# Fitting a nanobody to the loops of alkylmercury lyase

This site on alkylmercury lyase from Sinomonas consists mostly of loops, where prolines, glycines and nonpolar side chains mingle with charged groups. A binder must cover the greasy patches without stranding polar atoms that would otherwise bond to water.

Target sequence: MRFPPTIHVLYIEDCPNWEGALRLARDAAWSAGAAEVDVLATEVSTPQQAAQLGFAGSPTILVAGRDPFPGVRSPALKCRVFQTSGGPSGLPDRGQLVQAIRTAIAA

Starting nanobody: EVQLVESGGGLVQAGGSLRLFCAASGFTVSRYWMAWLRQAPGKRREWVALIITDGDTYYADSVKDRFTISRDNAKNTVSLQMNSLKPEDTAIYFCARWEYTGPTLWGQGTQVTVSS

This is the structural model for those sequences.
């Protein structure tokens, strides 16, 4: 039996959007057929923790331990801006997240 | 009740400058991503500039290097310095609170008219 992938939202409280990222991750998991997976959230409070967890700015959404979105890992405790066709965004593209989860399920 | 009130618009000749102001009430601007948007006659509203909570700023290509967004946390205001104005900058300018992927609250706007 394969377990569904872990979805992990890394955040810092001073950056907004992390609660929206949790809702997005849960919605994307449902759409990908992984509705039973729990979405985990971890506050990142030190640069060392950020490096260890693969933080790339708040929010970082890890699917099976990997960040599916373009970006550079950084120990800096800063907000993340996702580049979208409509301009800067505080959340990643929903469809790309759904597809990343589907890919992880198939693996 | 949360509100955003824009001011500072007006008529200016091409090549001139204006500074727009946005006064926020009912919330603290430094806790949100804040933006300026604009809407020219017959066109859709477009984002112009964004300042995020950590102080980083972002600009649409059409205004980069001419416009500067800034935040005054003590006065709870956001401003937009507009230099080297062009007739195509003519628009109603809106200050907006930005949540997630876009604006969720904005004011009534202030008219900027750039004459040739």
């Amino acid at each position: 039996m394969r377990f569904p992938p872990t979805i992990h939202v890394l955040y810092i409280e001073d950056c907004p959007n992390w609660e929206g990222a949790l809702r997005l991750a849960r919605d994307a998991a449902w759409s990908a057929g992984a509705a039973e997976v729990d979405v985990l959230a971890t506050e990142v409070s030190t640069p060392q923790q950020a490096a260890q967890l693969g933080f790339a700015g708040s929010p970082t959404i890890l699917v099976a331990g990997r960040d599916p979105f373009p970006g550079v890992r950084s120990p800096a405790l800063k907000c993340r801006v996702f580049q979208t066709s409509g301009g800067p965004s505080g959340l990643p593209d929903r469809g790309q997240l759904v597809q990343a989860i589907r890919t992880a399920i198939a693996a | 009740e949360v509100q955003l009130v824009e001011s500072g618009g007006g008529l200016v000749q091409a090549g001139g400058s204006l500074r727009l102001f946005c006064a926020a009430s009912g919330f603290t601007v430094s806790r949100y991503w804040m933006a300026w948007l604009r809407q020219a006659p017959g066109k859709r509203r477009e984002w112009v500039a964004l300042i995020i909570t950590d102080g980083d700023t972002y600009y649409a290509d059409s205004v980069k290097d001419r416009f500067t967004i800034s935040r005054d946390n003590a006065k709870n205001t956001v401003s937009l310095q507009m230099n080297s104005l062009k007739p195509e900058d003519t628009a109603i300018y809106f200050c907006a609170r930005w949540e997630y992927t876009g604006p969720t609250l904005w004011g009534q706007g202030t008219q900027v008219t750039v004459s040739s």

All structures and outcomes here come from computation, with no affinity measured. Numbering is sequential along each chain, rather than by an antibody scheme. Each design makes one substitution in the reference, the best binder so far, and is compared with it.

## CDR1 and CDR2

T53F would impair recognition of the target. True?

Prediction: True, and severely. The binder's Thr53, in CDR2, rests against target Pro16. With phenylalanine there, no reliable complex emerges, perhaps because the ring needs too much room.

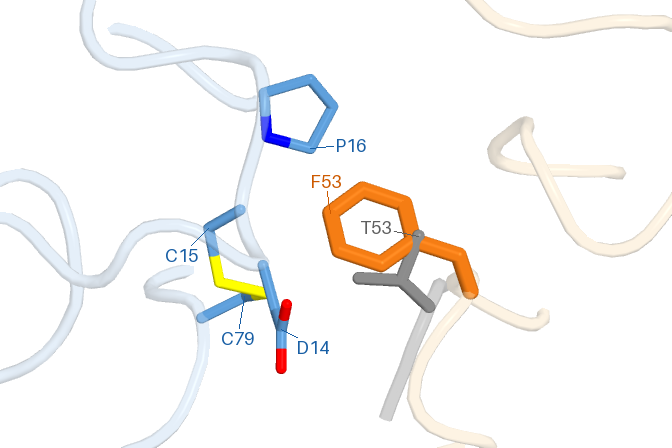
T53F near target Asp14, Cys15, Pro16 and Cys79, with the old side chain gray, the new one orange and target residues blue. These views use one predicted model apiece and draw its polar contacts as dashes; the text goes by what most predictions agree on, which may be fewer bonds.

How does R31G affect binding?

Prediction: Negative. Neither arginine nor glycine at this CDR1 position keeps a steady contact with the target, so contacts leave the loss unexplained.

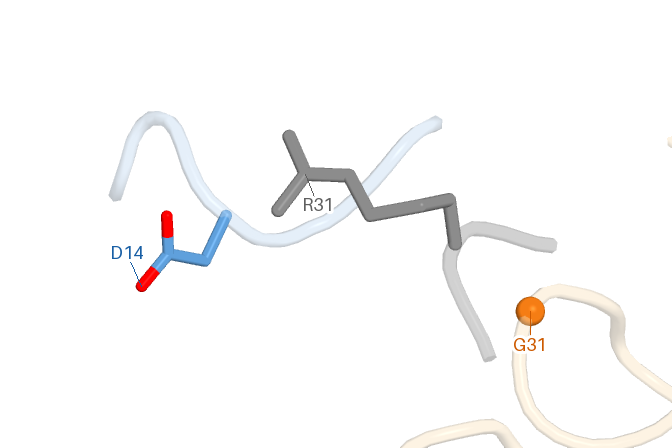
R31G with target Asp14.

Is this binder improved by I52T?

Prediction: It appears not; binding worsens. Ile52 in CDR2 leans on target Val81, which threonine only grazes. The binder's Trp33 gains target Cys79, but its Thr53 loses Pro16. A hydroxyl probably suits this nonpolar spot poorly.

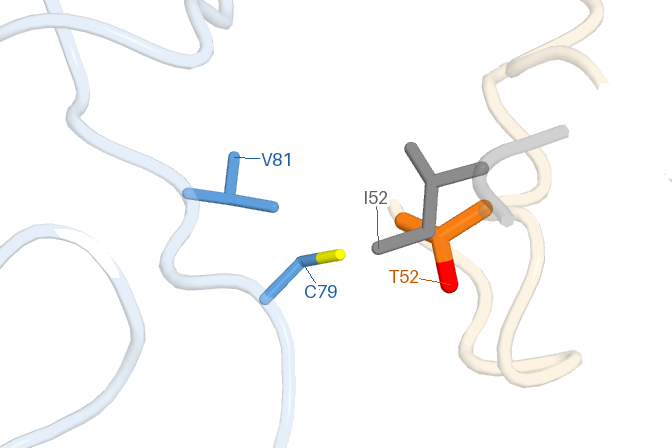
I52T with target Cys79 and Val81.

Would you expect S30R to loosen the binder's hold?

Prediction: No, the hold is about the same. Neither side chain at this CDR1 position engages the target consistently. Binder Trp33 picks up target Cys79, but the starting design remains the reference.

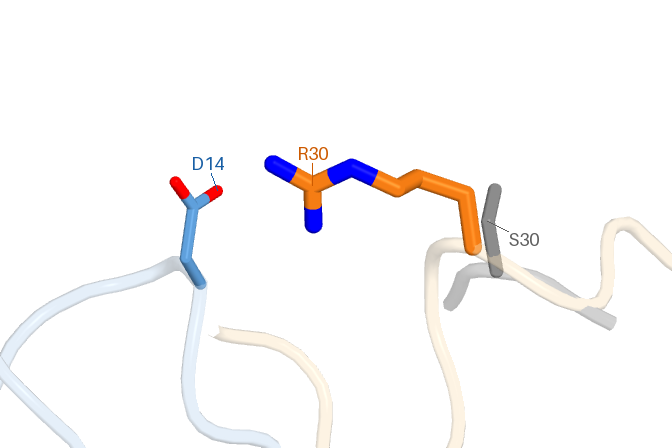
S30R with target Asp14.

## CDR2 and the stretch from target Lys78 to Pro88

Would the L50T design bind more weakly than the reference, or more strongly?

Prediction: More weakly, most likely. Threonine keeps leucine's contact with target Pro88, while binder Trp47 gains Gly87 and binder Tyr58 gains Pro88. However, the binder's contacts from Trp33 to Pro16 and Ile52 to Val81 disappear, as does its Asp54 hydrogen bond to Cys79. The smaller side chain may let the binder tilt.

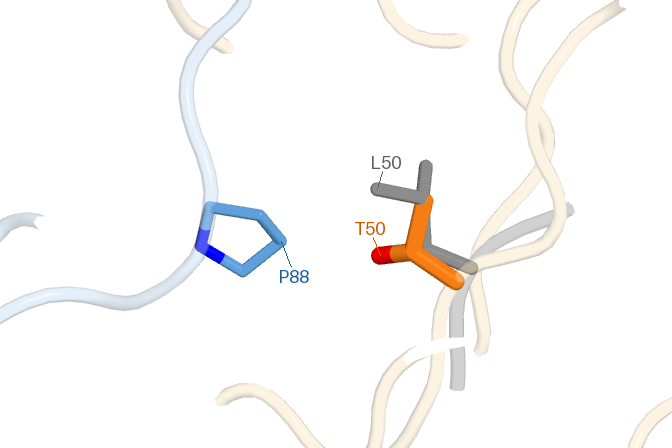
L50T with target Pro88.

In the model, does D56T tighten or loosen the complex?

Prediction: It loosens it greatly. The binder's Asp56 forms a salt bridge with target Lys78, whereas the threonine design finds no dependable placement. A short, branched, neutral side chain may be unable to offer a replacement interaction.

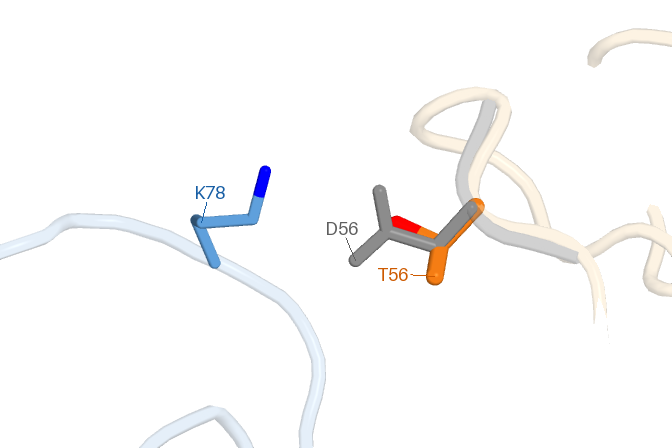
D56T laid onto the reference's pose, with target Lys78.

L50F would impair recognition of the target. True?

Prediction: True. Phenylalanine still meets target Pro88, and binder Trp47 gains Gly87. But the binder's Trp33 and Thr53 both lose Pro16, and its Ile52 loses Val81. Since threonine also disturbs the neighbours, leucine's size seems to seat the binder best.

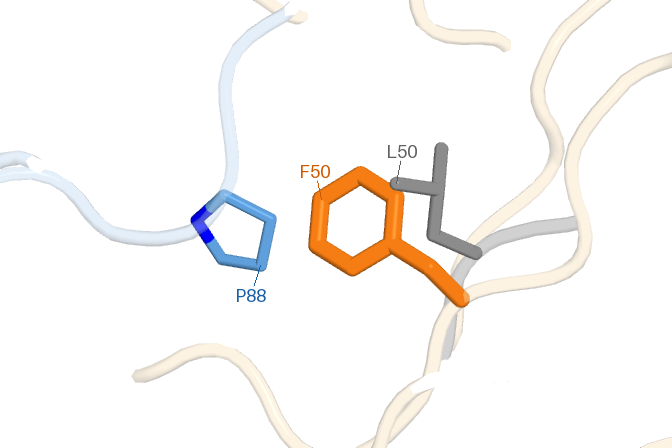
L50F with target Pro88.

What is the effect of D56Q on binding?

Prediction: Roughly neutral, so the reference stays. The salt bridge to target Lys78 gives way to a hydrogen bond from glutamine to the Cys79 backbone. Charge therefore looks dispensable here if the side chain can reach another polar partner.

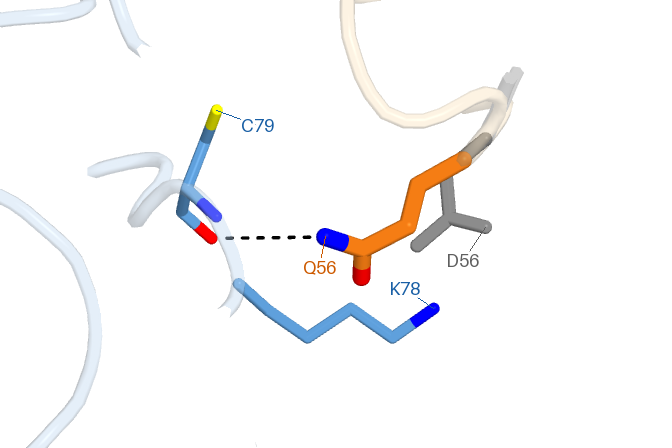
D56Q with target Lys78 and Cys79.

Does Y58L improve the binder?

Prediction: It appears not; binding worsens sharply. The binder's Tyr58 lies against target Val81, and with leucine the model cannot settle on a complex. Greasiness alone seems a poor replacement for the broad, flat ring.

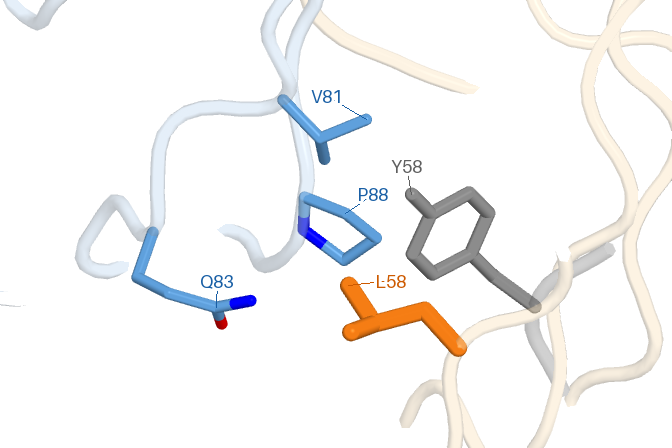
Y58L with target Val81, Gln83 and Pro88.

## Across the three binding loops

Would you expect Y100F to loosen the hold?

Prediction: Yes, it loosens. Tyr100 in CDR3 hydrogen-bonds to target Arg23, touches Asn17, Gly20 and Leu91, and uses its backbone to bond with Asn17 and Gly90. Phenylalanine retains only the Asn17 packing and the Gly90 bond, while binder Trp33 and Thr53 lose Pro16. Only a hydroxyl is removed, suggesting that a polar partner for Arg23 helps anchor the loop.

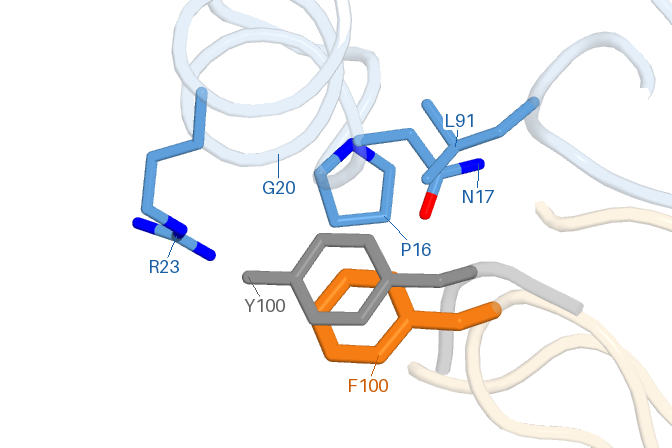
Y100F with target Pro16, Asn17, Gly20, Arg23 and Leu91.

Would the D54N design bind more weakly or more strongly?

Prediction: Far more weakly, most likely. Asp54 in CDR2 hydrogen-bonds to the backbone of target Cys79. Asparagine is similar in shape, yet yields no convincing complex. The carboxylate may be the better acceptor, and its charge may suit nearby target Lys78.

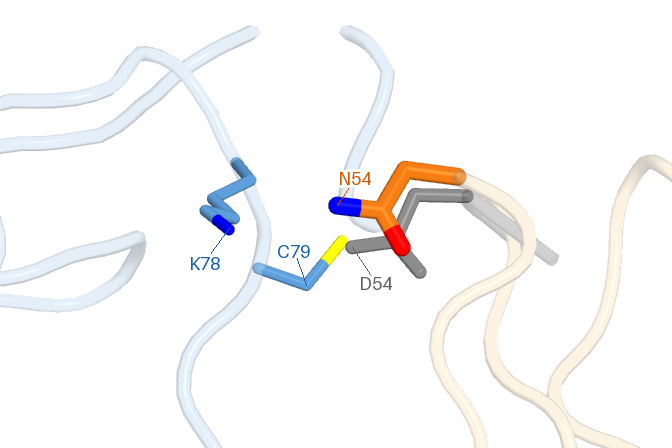
D54N with target Lys78 and Cys79.

In the model, does R31F tighten or loosen the complex?

Prediction: It loosens it. Phenylalanine, like arginine, makes no lasting target contact from this CDR1 position. As with glycine, the contacts offer no explanation.

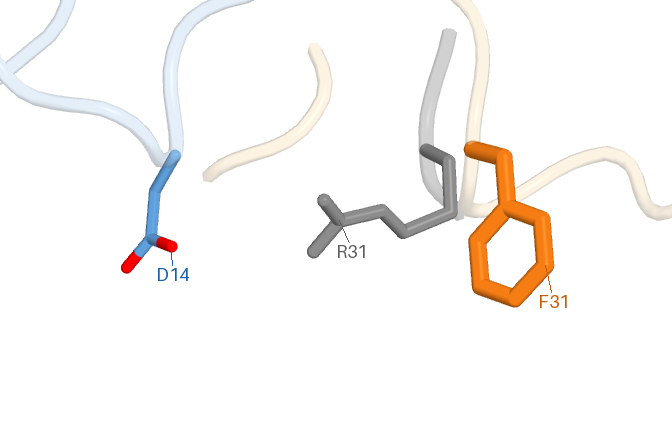
R31F with target Asp14.

I52F would impair recognition of the target. True?

Prediction: True, and by a wide margin. Replacing the CDR2 isoleucine that meets target Val81 leaves no trustworthy binding arrangement. The space is probably too tight for an aromatic ring.

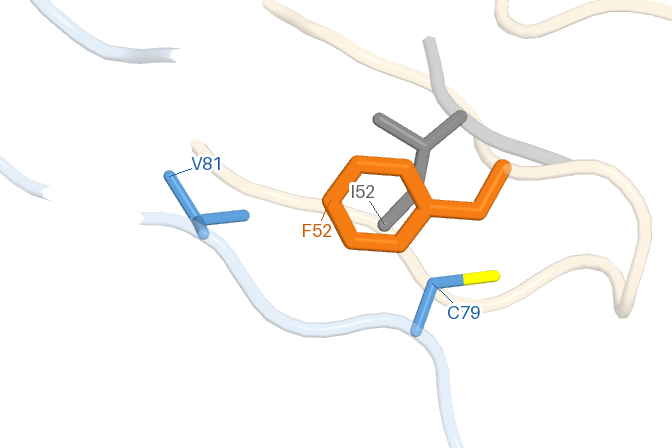
I52F with target Cys79 and Val81.

What does T101S do to binding?

Prediction: Negative. Thr101 in CDR3 sits against target Leu91, whereas serine merely brushes Pro88 and Ser89. Binder Thr53 also loses Pro16. Threonine's methyl group likely supplies the nonpolar surface that Leu91 needs.

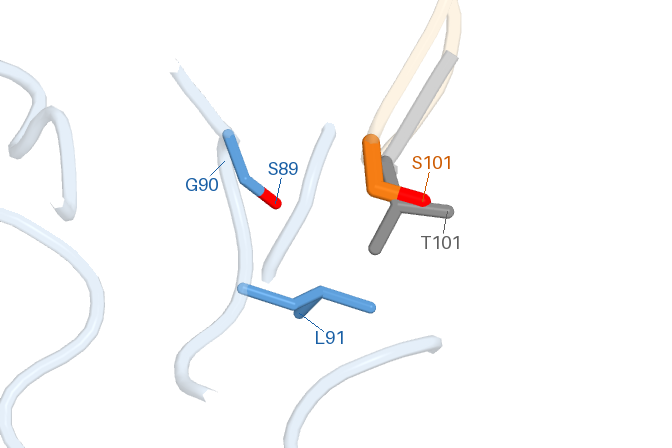
T101S with target Ser89, Gly90 and Leu91.

Is this binder improved by Y100D?

Prediction: It appears so, and this design becomes the reference. Aspartate turns tyrosine's hydrogen bond with target Arg23 into a salt bridge. It keeps the backbone bonds to Asn17 and Gly90 and the contact with Leu91, giving up the packing against Asn17 and Gly20. Taken with Y100F, this suggests that pairing with Arg23 matters more than having a ring.

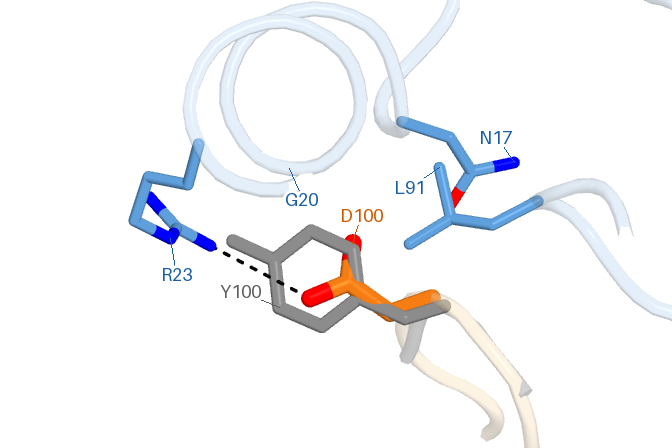
Y100D with target Asn17, Gly20, Arg23 and Leu91.

## Trp33 and its CDR2 neighbours

Would you expect W33H to loosen the hold?

Prediction: Yes, drastically. In the reference, which now carries Asp100, Trp33 of CDR1 spans target Pro16, Arg80, Val81, Ser89 and Gly90. The histidine design has no credible docking position. Its smaller, more polar ring probably cannot bridge these separate loops.

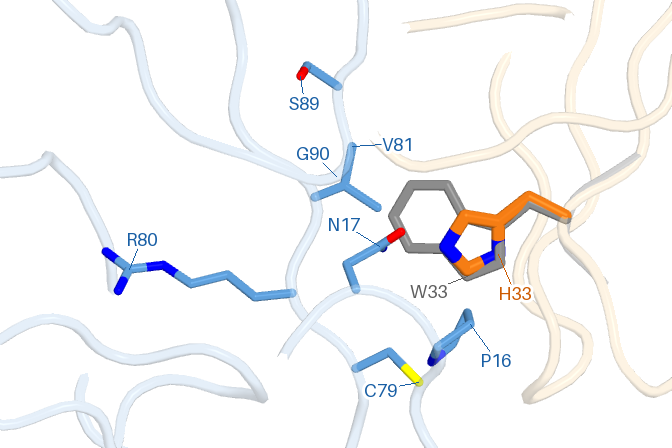
W33H laid onto the reference's pose, with target Pro16, Asn17, Cys79, Arg80, Val81, Ser89 and Gly90.

Would the I52M design bind more weakly or more strongly?

Prediction: Much more weakly, most likely. With methionine replacing the isoleucine beside target Val81, the model finds no firm fit. Methionine is nonpolar but longer and unbranched, which again suggests limited room.

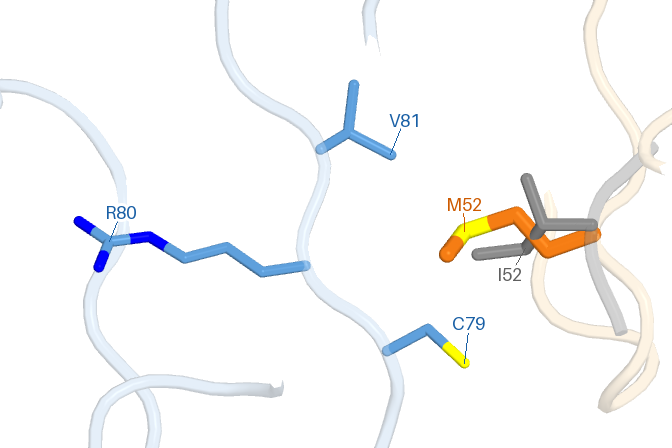
I52M with target Cys79, Arg80 and Val81.

In the model, does I52V tighten or loosen the complex?

Prediction: It tightens it, and Val52 joins Asp100 in the reference. Valine contacts target Cys79 where isoleucine met Val81. The binder's Trp33 also gains Cys79, its Thr53 hydrogen-bonds to the Asp14 backbone, and its Asp54 settles against Lys78. Trimming one carbon may let CDR2 sit closer, without the polarity of the similarly sized threonine.

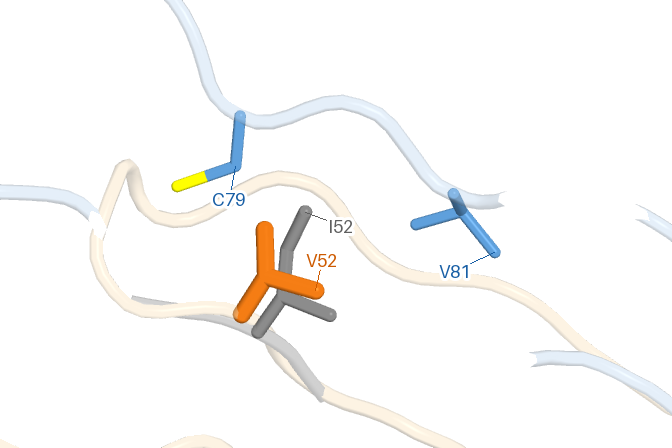
I52V with target Cys79 and Val81.

Y58D would impair recognition of the target. True?

Prediction: True. Aspartate at this CDR2 position gains a hydrogen bond to target Gln83 but gives up tyrosine's contact with Val81. The new bond apparently does not repay the lost ring, and the reference keeps Tyr58.

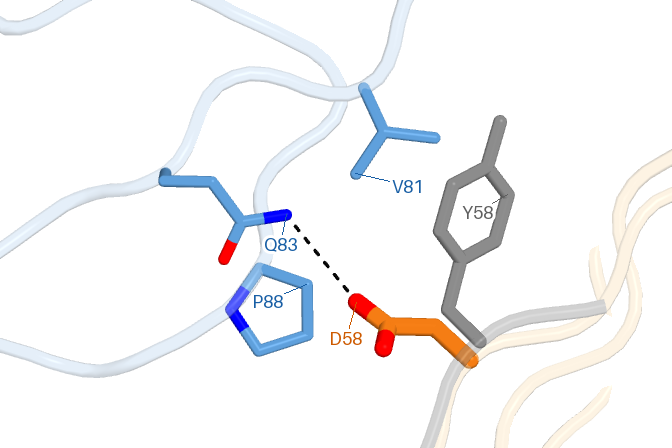
Y58D with target Val81, Gln83 and Pro88.

## The whole interface

The best design is I52V+Y100D. It is predicted to bind far better than the starting nanobody, and its interface is modelled with confidence.

Final sequence: EVQLVESGGGLVQAGGSLRLFCAASGFTVSRYWMAWLRQAPGKRREWVALIVTDGDTYYADSVKDRFTISRDNAKNTVSLQMNSLKPEDTAIYFCARWEDTGPTLWGQGTQVTVSS

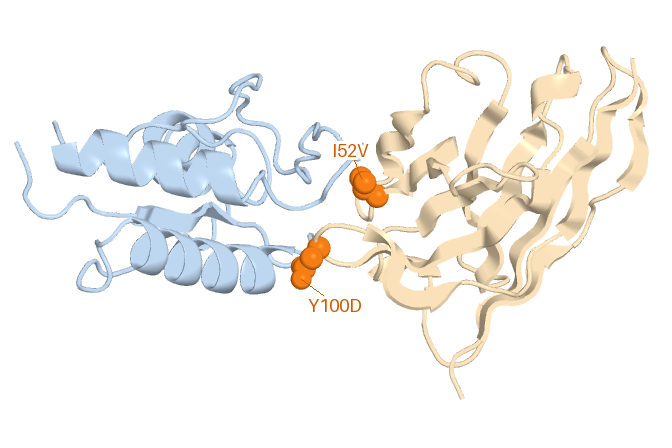
The final complex, with the target pale blue, the binder pale orange and the I52V+Y100D side chains as orange spheres.

The predictions favor a broad aromatic centre, with binder Trp33 covering target Pro16, Cys79 to Val81, Ser89 and Gly90. Beside it they favor a small, branched, nonpolar residue at binder position 52, valine being the best tried. The binder's Tyr58 covers Val81, its Thr101 meets Leu91, and its Leu50, Trp47 and Trp98 gather around Pro88.

Among polar contacts, they favor aspartate at binder position 100 for target Arg23, aspartate at 54 for the Cys79 backbone, and threonine at 53 for the Asp14 backbone and Pro16. Position 56 accepts aspartate or glutamine, position 30 tolerates serine or arginine, and Arg31 is preferred for reasons the contacts do not reveal.

The models argue against extra bulk at binder positions 50, 52 and 53, threonine at 50, 52 or 56, and smaller side chains at 33, 58 and 101. They also disfavor removing the charge at 54 or leaving target Arg23 without a polar partner.